# Designing a minibinder for a MaoC-like domain-containing protein

The target is a MaoC-like domain-containing protein from Mycobacteriales, possibly a single domain of it.

Target sequence: MSDSAPLRGGEQPKIDDRLPVLERTPTRLTLFLFGVAYWTSHKIHYDVEAARAEGFDDVLVTANLLSAYNVELLSHWTGNPQCVLELAERNISPAIAGEMLTITGRVVDLEPAGDRTTARCSLLISHRDGSTVLEGSALVALP

Starting binder sequence: MTVKELNEKDKKEIREAIKSFKELKKALKNLIKKSKGSKANITYQAEYIAVDMGIKNGKKLIKAL

All structures here are modeled, and every effect on binding is an estimate that no experiment has tested.

## Candidate 1: E13L/F21L/N30E

On the binder's first helix, E13 hydrogen-bonds to target T27 and T30, F21 rests on target L33 and F34, and N30 hydrogen-bonds to the target backbone at Q82 and V84. What does E13L/F21L/N30E do?

Prediction: The candidate falls far behind, with no reliable bound structure. Lost hydrogen bonds or altered packing could each be responsible. The starting design remains the parent, the sequence that new replacements build on.

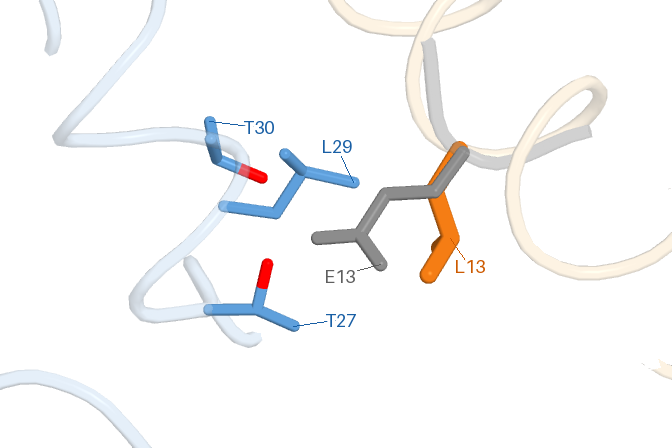
E13L beside target T27, L29 and T30, with the old side chain gray, the new one orange and target residues blue. These views use one predicted model apiece and draw its polar contacts as dashes; a bond that most other predictions lack is treated as absent in the text.

## Candidate 2: E23Q/A27R/A50L

E23 hydrogen-bonds to target S75 near the like-charged E72, and A27 sits against target V71 and V84. On the second helix, A50 touches target Y38. How does E23Q/A27R/A50L compare?

Prediction: Binding is much less likely, by the model, which cannot place the binder confidently. Both alanines give way to far larger side chains, so crowding is plausible.

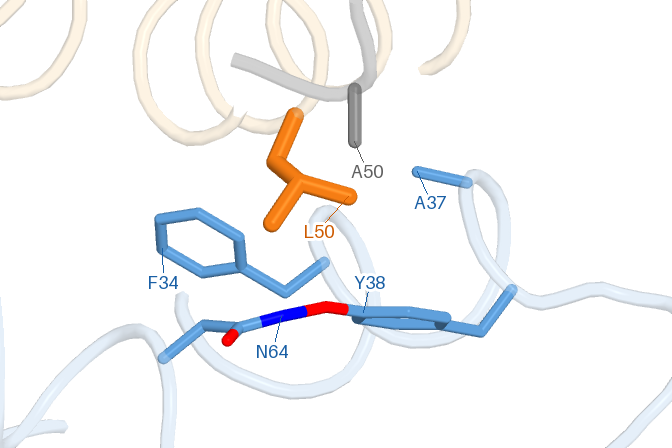
A50L with target F34, A37, Y38 and N64.

## Candidate 3: S20V/A27M

S20 hydrogen-bonds to target E72, while A27 faces the target's V71 and V84. What happens when S20V/A27M makes both larger and more hydrophobic?

Prediction: It comes out well behind, without a convincing pose. Methionine may not fit at 27, or valine's branching close to the backbone may suit the helix poorly.

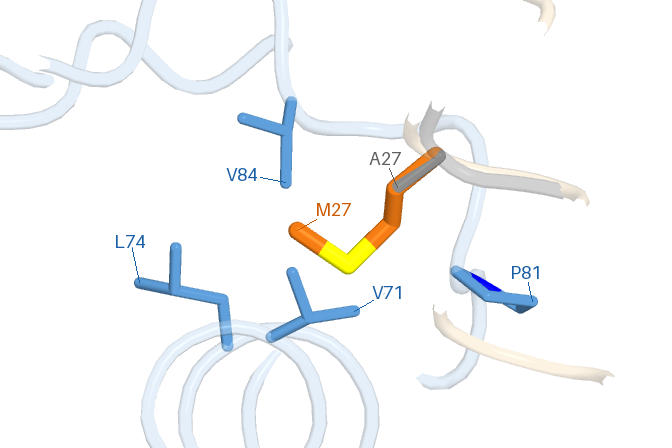
A27M overlaid on the parent's pose, with target V71, L74, P81 and V84.

## Candidate 4: F21L

F21 lays its ring against target L33 and F34. What does F21L do alone?

Prediction: The model makes it less likely to bind and leaves its placement uncertain. Leucine may match this surface less well despite being hydrophobic. The drop is smaller than candidate 1's, suggesting that E13L or N30E adds a cost there.

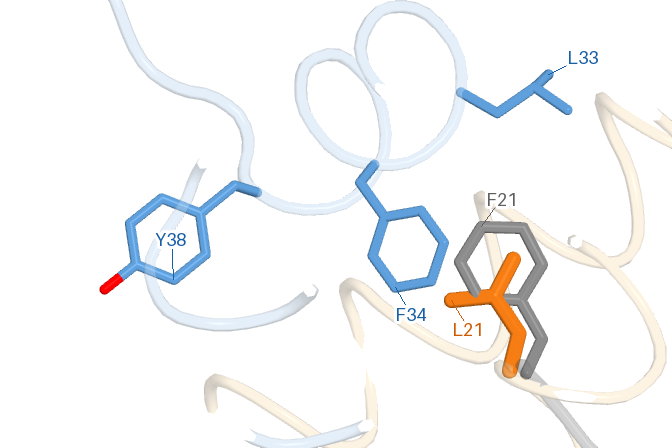
F21L with target L33, F34 and Y38.

## Candidate 5: E47Q

E47, on the second helix, leans on target Y38. E47Q keeps its shape and removes its charge. Does that matter?

Prediction: This candidate comes out ahead and becomes the parent. Q47 hydrogen-bonds to target N64 and S67, probably helped by an amide that can donate as well as accept. Binder F21 also gains target L65 and A68, and binder L61 reaches target L33, while E13 loosens its hold.

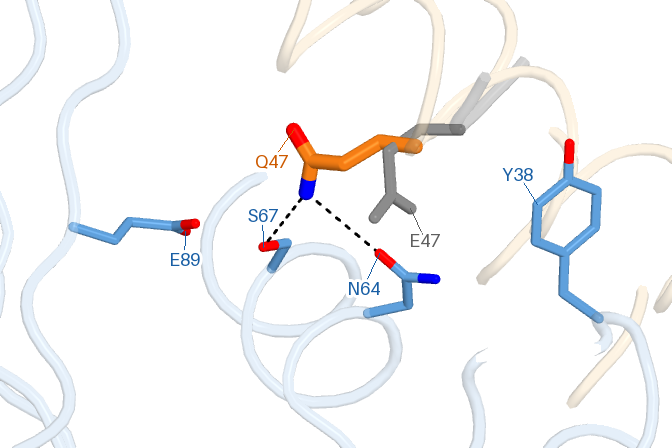
E47Q with target Y38, N64, S67 and E89.

## Candidate 6: E13F/K26P/N30E

E13 now only grazes target T27, L29 and T30. K26 lies against target P81, and N30 bonds to the target backbone. Where does E13F/K26P/N30E land?

Prediction: Far behind the parent, with no dependable pose. Proline can distort a helix, and glutamate lacks asparagine's side-chain hydrogen-bond donor. Either could contribute, as could the new ring.

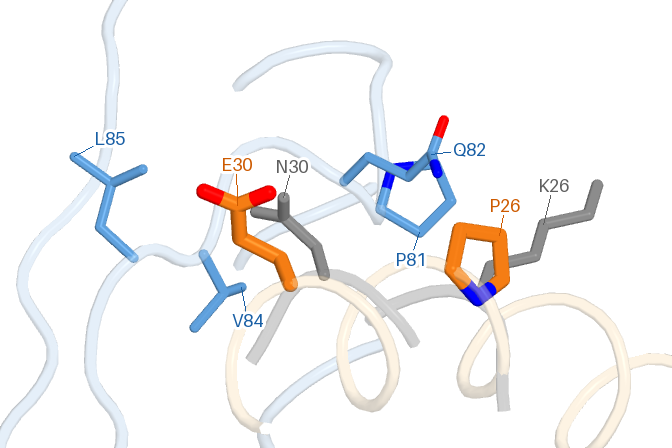
N30E and K26P overlaid on the parent's pose, with target P81, Q82, V84 and L85.

## Candidate 7: A27G/G54S/N57Q

A27 touches target V71. On the second helix, G54 brushes target F34 and A37, and N57 brushes target L33 and A37. How does A27G/G54S/N57Q fare?

Prediction: It is less likely to bind, by the model. S54 settles against target F34 and Q57 stays peripheral, but G27 loses V71 and only skims target P81. Alanine's methyl may matter for both packing and helix stability.

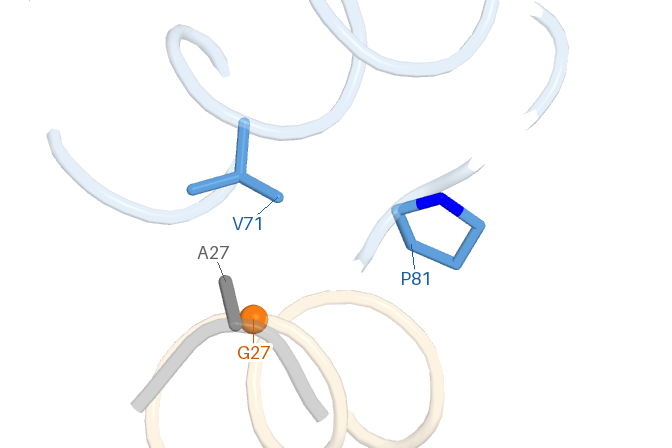
A27G with target V71 and P81.

## Candidate 8: N30E/Q47E

N30 hydrogen-bonds to the target backbone at Q82 and V84, and Q47 to target N64 and S67. What if N30E/Q47E makes both acidic?

Prediction: The candidate drops a long way, and no trustworthy complex emerges. Neither carboxylate can normally donate a hydrogen bond. Since the starting design forms a modeled interface with E47, N30E is the likelier reason the pose disappears.

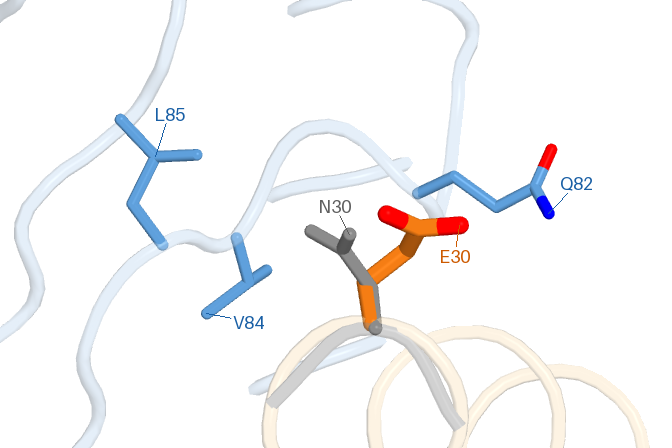
N30E with target Q82, V84 and L85.

## Candidate 9: L61V

Near the end of the second helix, L61 meets target L33. What comes of shortening it with L61V?

Prediction: Binding becomes less likely in the model. V61 hardly reaches L33, and although binder E13 regains its hydrogen bond to target T27, that apparently does not make up for the shorter side chain.

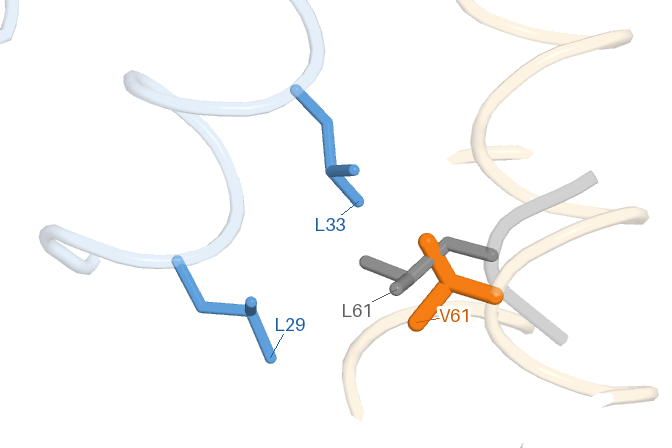
L61V with target L29 and L33.

## Candidate 10: I14L/F21R/A50V

I14 touches target L29 and L33, F21 covers target F34, N64, L65 and A68, and A50 meets target Y38. What is the effect of I14L/F21R/A50V?

Prediction: It finishes far behind, and the model settles on no clear pose. Arginine's charge on a mostly nonpolar patch is a reasonable suspect, though the other replacements may share the blame.

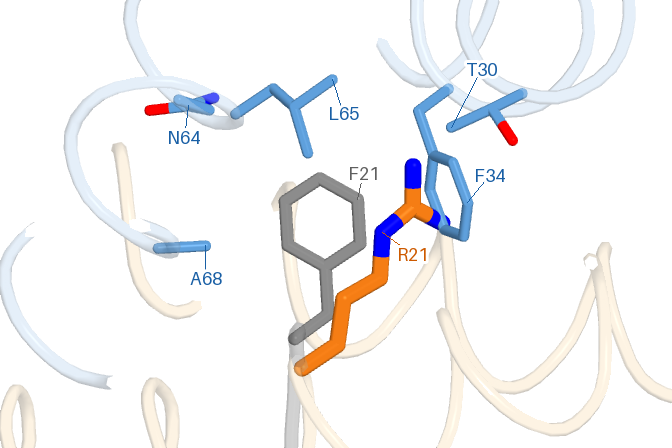
F21R overlaid on the parent's pose, with target T30, F34, N64, L65 and A68.

## Candidate 11: L24V

L24, on the first helix, fits against target S67, A68 and V71. How much does L24V change?

Prediction: The modeled chance of binding falls sharply, and the pose becomes unreliable. With only one replacement, the position responsible is clear. Leucine's extra reach is probably needed to fill the space against the target helix.

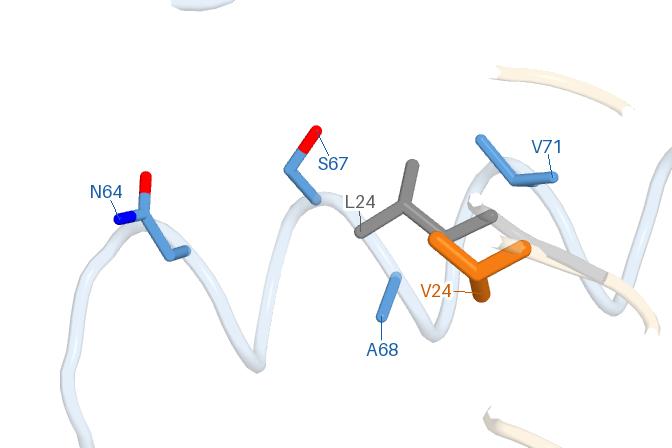
L24V with target N64, S67, A68 and V71.

## Candidate 12: L24A/N30K/G54A

L24 contacts target S67, A68 and V71, N30 bonds to the target backbone, and G54 lies lightly against target F34 and A37. What about L24A/N30K/G54A?

Prediction: This comes out far behind, lacking a credible bound structure. Alanine is even shorter than valine at 24, which could be explanation enough, so little can be concluded about the other replacements.

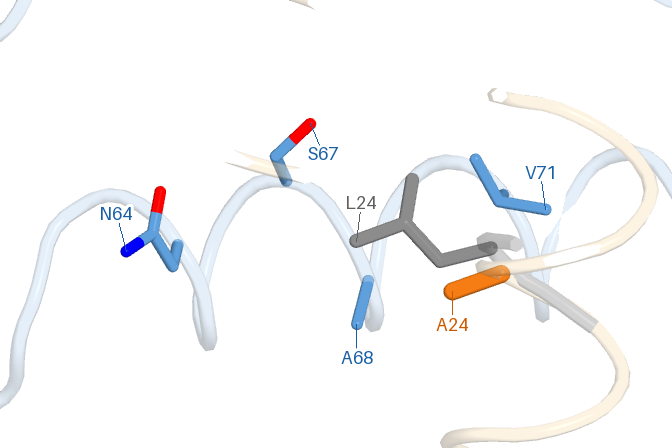
L24A with target N64, S67, A68 and V71.

## Candidate 13: I55V

I55, on the second helix, has no lasting contact with the target. Does I55V make a difference?

Prediction: The candidate is less likely to bind, by the model. V55 has no consistent target contact either, so the interface offers no explanation. Packing within the binder is one possibility.

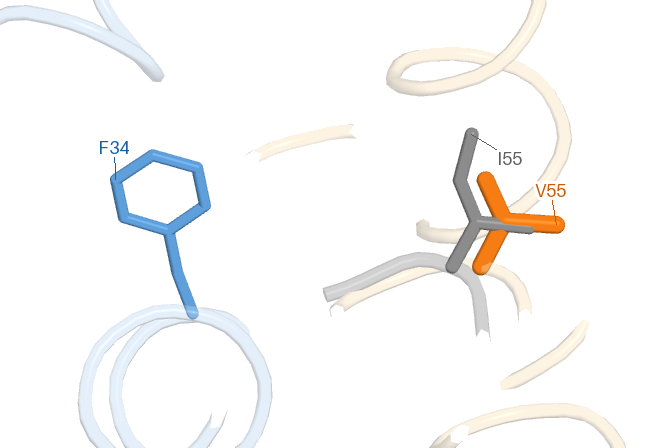
I55V with target F34.

## Candidate 14: S20A/F21P/E23Q

S20 hydrogen-bonds to target E72, F21 covers target F34, N64, L65 and A68, and E23 sits close to E72's negative charge. How does S20A/F21P/E23Q turn out?

Prediction: It moves ahead and is the new parent. A20 nestles against target A68 and E72, P21 keeps F34 and A68, and Q23 hydrogen-bonds to target S75. Binder E13 regains contacts, while N30 loses its bond to target V84.

Relieving repulsion from E72 may help, but no replacement is isolated here. Position 21 evidently need not be aromatic in this setting, and its proline is tolerated despite sitting within a helix.

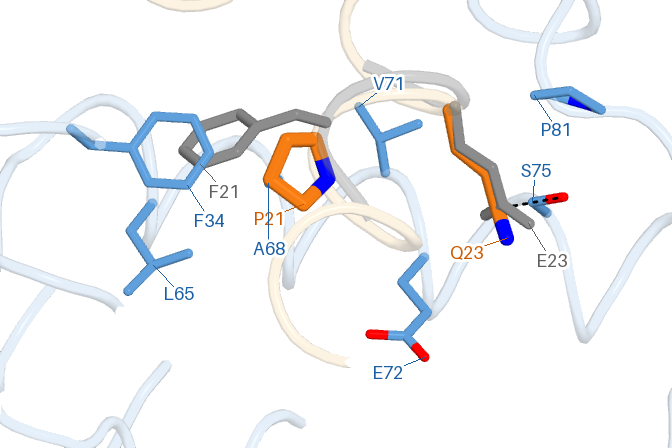
F21P and E23Q with target F34, L65, A68, V71, E72, S75 and P81.

## Candidate 15: A20L

A20 presents a methyl group to target A68 and E72. What happens when A20L enlarges it?

Prediction: The model finds this more likely to bind, and it takes over as parent. L20 keeps those neighbors and adds target F34 and Y69, probably filling hydrophobic space that alanine leaves open. Binder L24 and the backbone of Q47 also gain contacts with target N64, although E13 lets go of target T27.

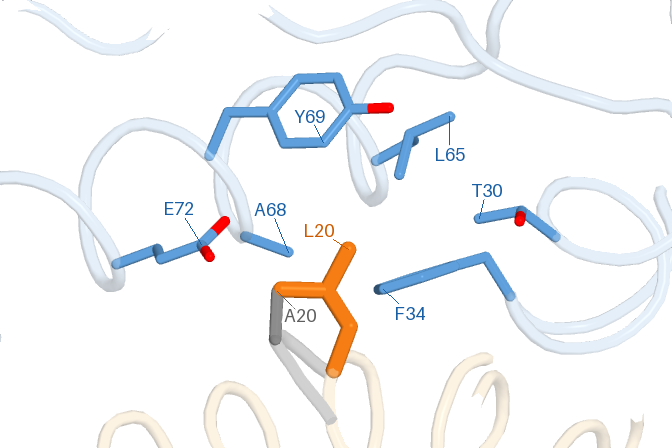
A20L with target T30, F34, L65, A68, Y69 and E72.

## Candidate 16: N30D/G54Q/N57E

N30 bonds to the target backbone at Q82, G54 skims target F32, L33 and G35, and N57 rests on F32. Where does N30D/G54Q/N57E leave the binder?

Prediction: A long way behind, with its position unresolved. Aspartate keeps asparagine's shape but loses its donor, glutamine may crowd the glycine site, and glutamate brings charge to an aromatic ring. These effects cannot be separated.

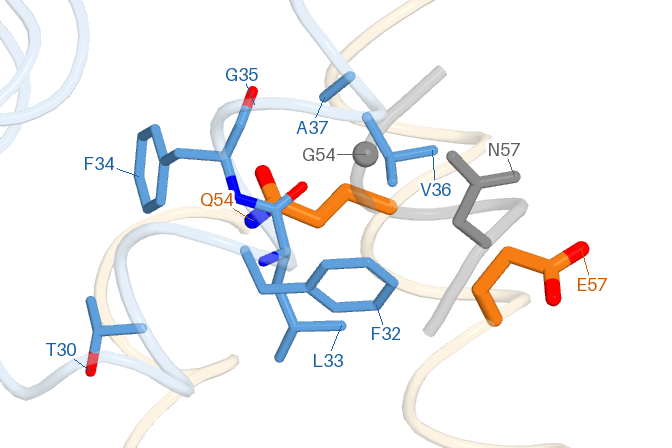
G54Q and N57E with target T30, F32, L33, F34, G35, V36 and A37.

## Candidate 17: I14Q/A27R/M53V

I14 touches target L29, A27 touches target V71, and the second helix's M53 lies on target W39. What follows from I14Q/A27R/M53V?

Prediction: Modeled binding is far less likely, and no firm pose appears. Each replacement disturbs a nonpolar contact, by adding polarity, adding bulk and charge, or shortening the side chain.

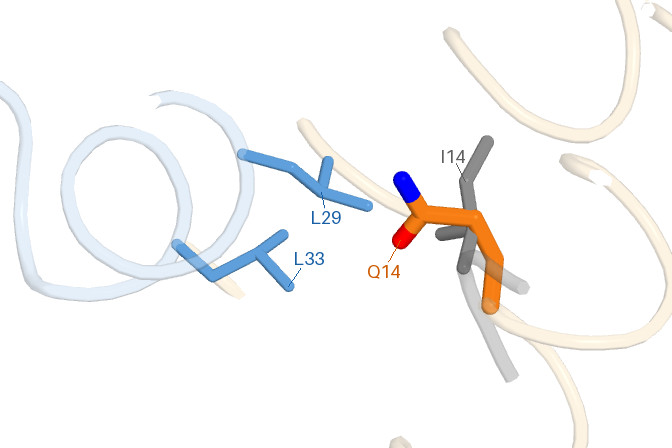
I14Q overlaid on the parent's pose, with target L29 and L33.

## Candidate 18: Y44R

Y44, early in the second helix, hydrogen-bonds to the backbone of target L87, on a strand. How does Y44R compare?

Prediction: It comes out behind. R44 keeps the bond and binder L31 gains target L87, but binder L24 and Q47 lose contacts with target N64, and V51 leaves target F34. Tyrosine's rigid ring may help seat the binder in a way that flexible arginine cannot.

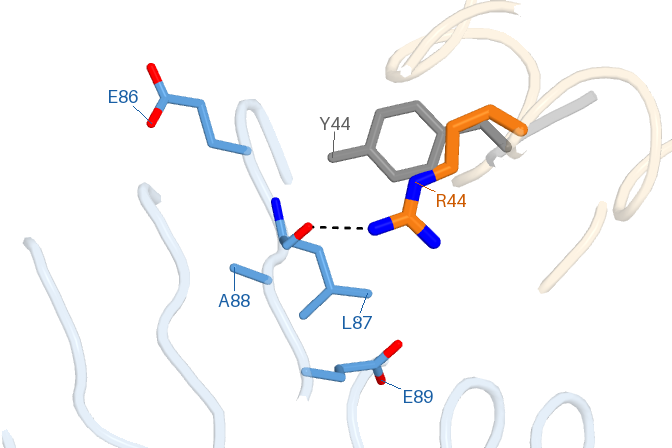
Y44R with target E86, L87, A88 and E89.

## Candidate 19: L6E/Q47K

L6, on the first helix, has no persistent target contact, while Q47 hydrogen-bonds to target N64 and S67. What does L6E/Q47K bring?

Prediction: The candidate is more likely to bind, by the model, and both replacements stay. K47 keeps the hydrogen bonds and adds a salt bridge to target E89. E6 remains out of contact, so lysine is the likelier contributor, though it is not tested alone.

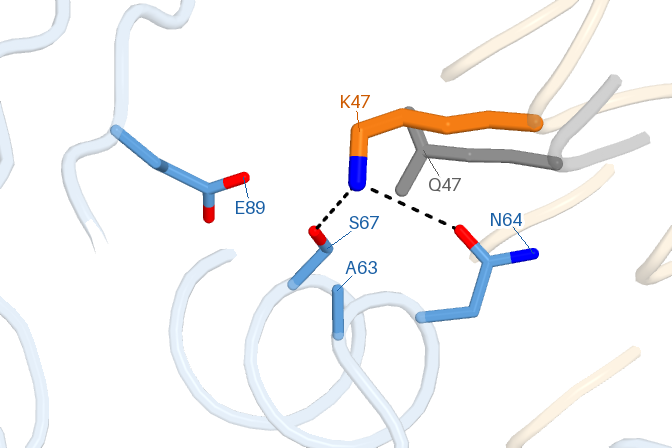
Q47K with target A63, N64, S67 and E89.

## The final design

Candidate 19 is the best overall, carrying L6E/S20L/F21P/E23Q/E47K relative to the start. It comes out far ahead of the starting design in the prediction, with a confidently modeled interface.

Final binder sequence: MTVKEENEKDKKEIREAIKLPKQLKKALKNLIKKSKGSKANITYQAKYIAVDMGIKNGKKLIKAL

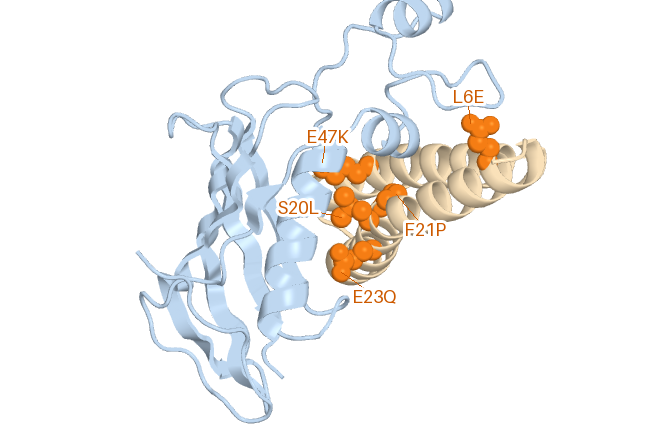
The whole final complex, with the target pale blue, the binder pale orange and side chains that differ from the start as orange spheres.

## What this target wants from a binder

The predictions favor a hydrophobic center, with leucine at binder position 20 against target F34, A68, Y69 and E72, and leucine at 24 against target F34, N64, S67 and A68. Beside them, alanine at 27 suits target V71. Proline at 21 and neutral glutamine at 23 are favored as part of a combination.

Around that center, the model prefers well-placed hydrogen-bond donors. At binder position 47, glutamine improves on glutamate by target N64 and S67, and lysine also pairs with target E89. Binder N30 bonds to the target backbone at Q82 and V84, and Y44 to the backbone at L87. At the edges, binder I14 covers target L29, and L61 ends up against target W39.

The predictions argue against shortening binder L24, I55 or L61, replacing Y44 with arginine, or putting an acid at 47. Every candidate that changes A27 or N30 also falls behind, though always alongside other replacements, so keeping both is the cautious choice.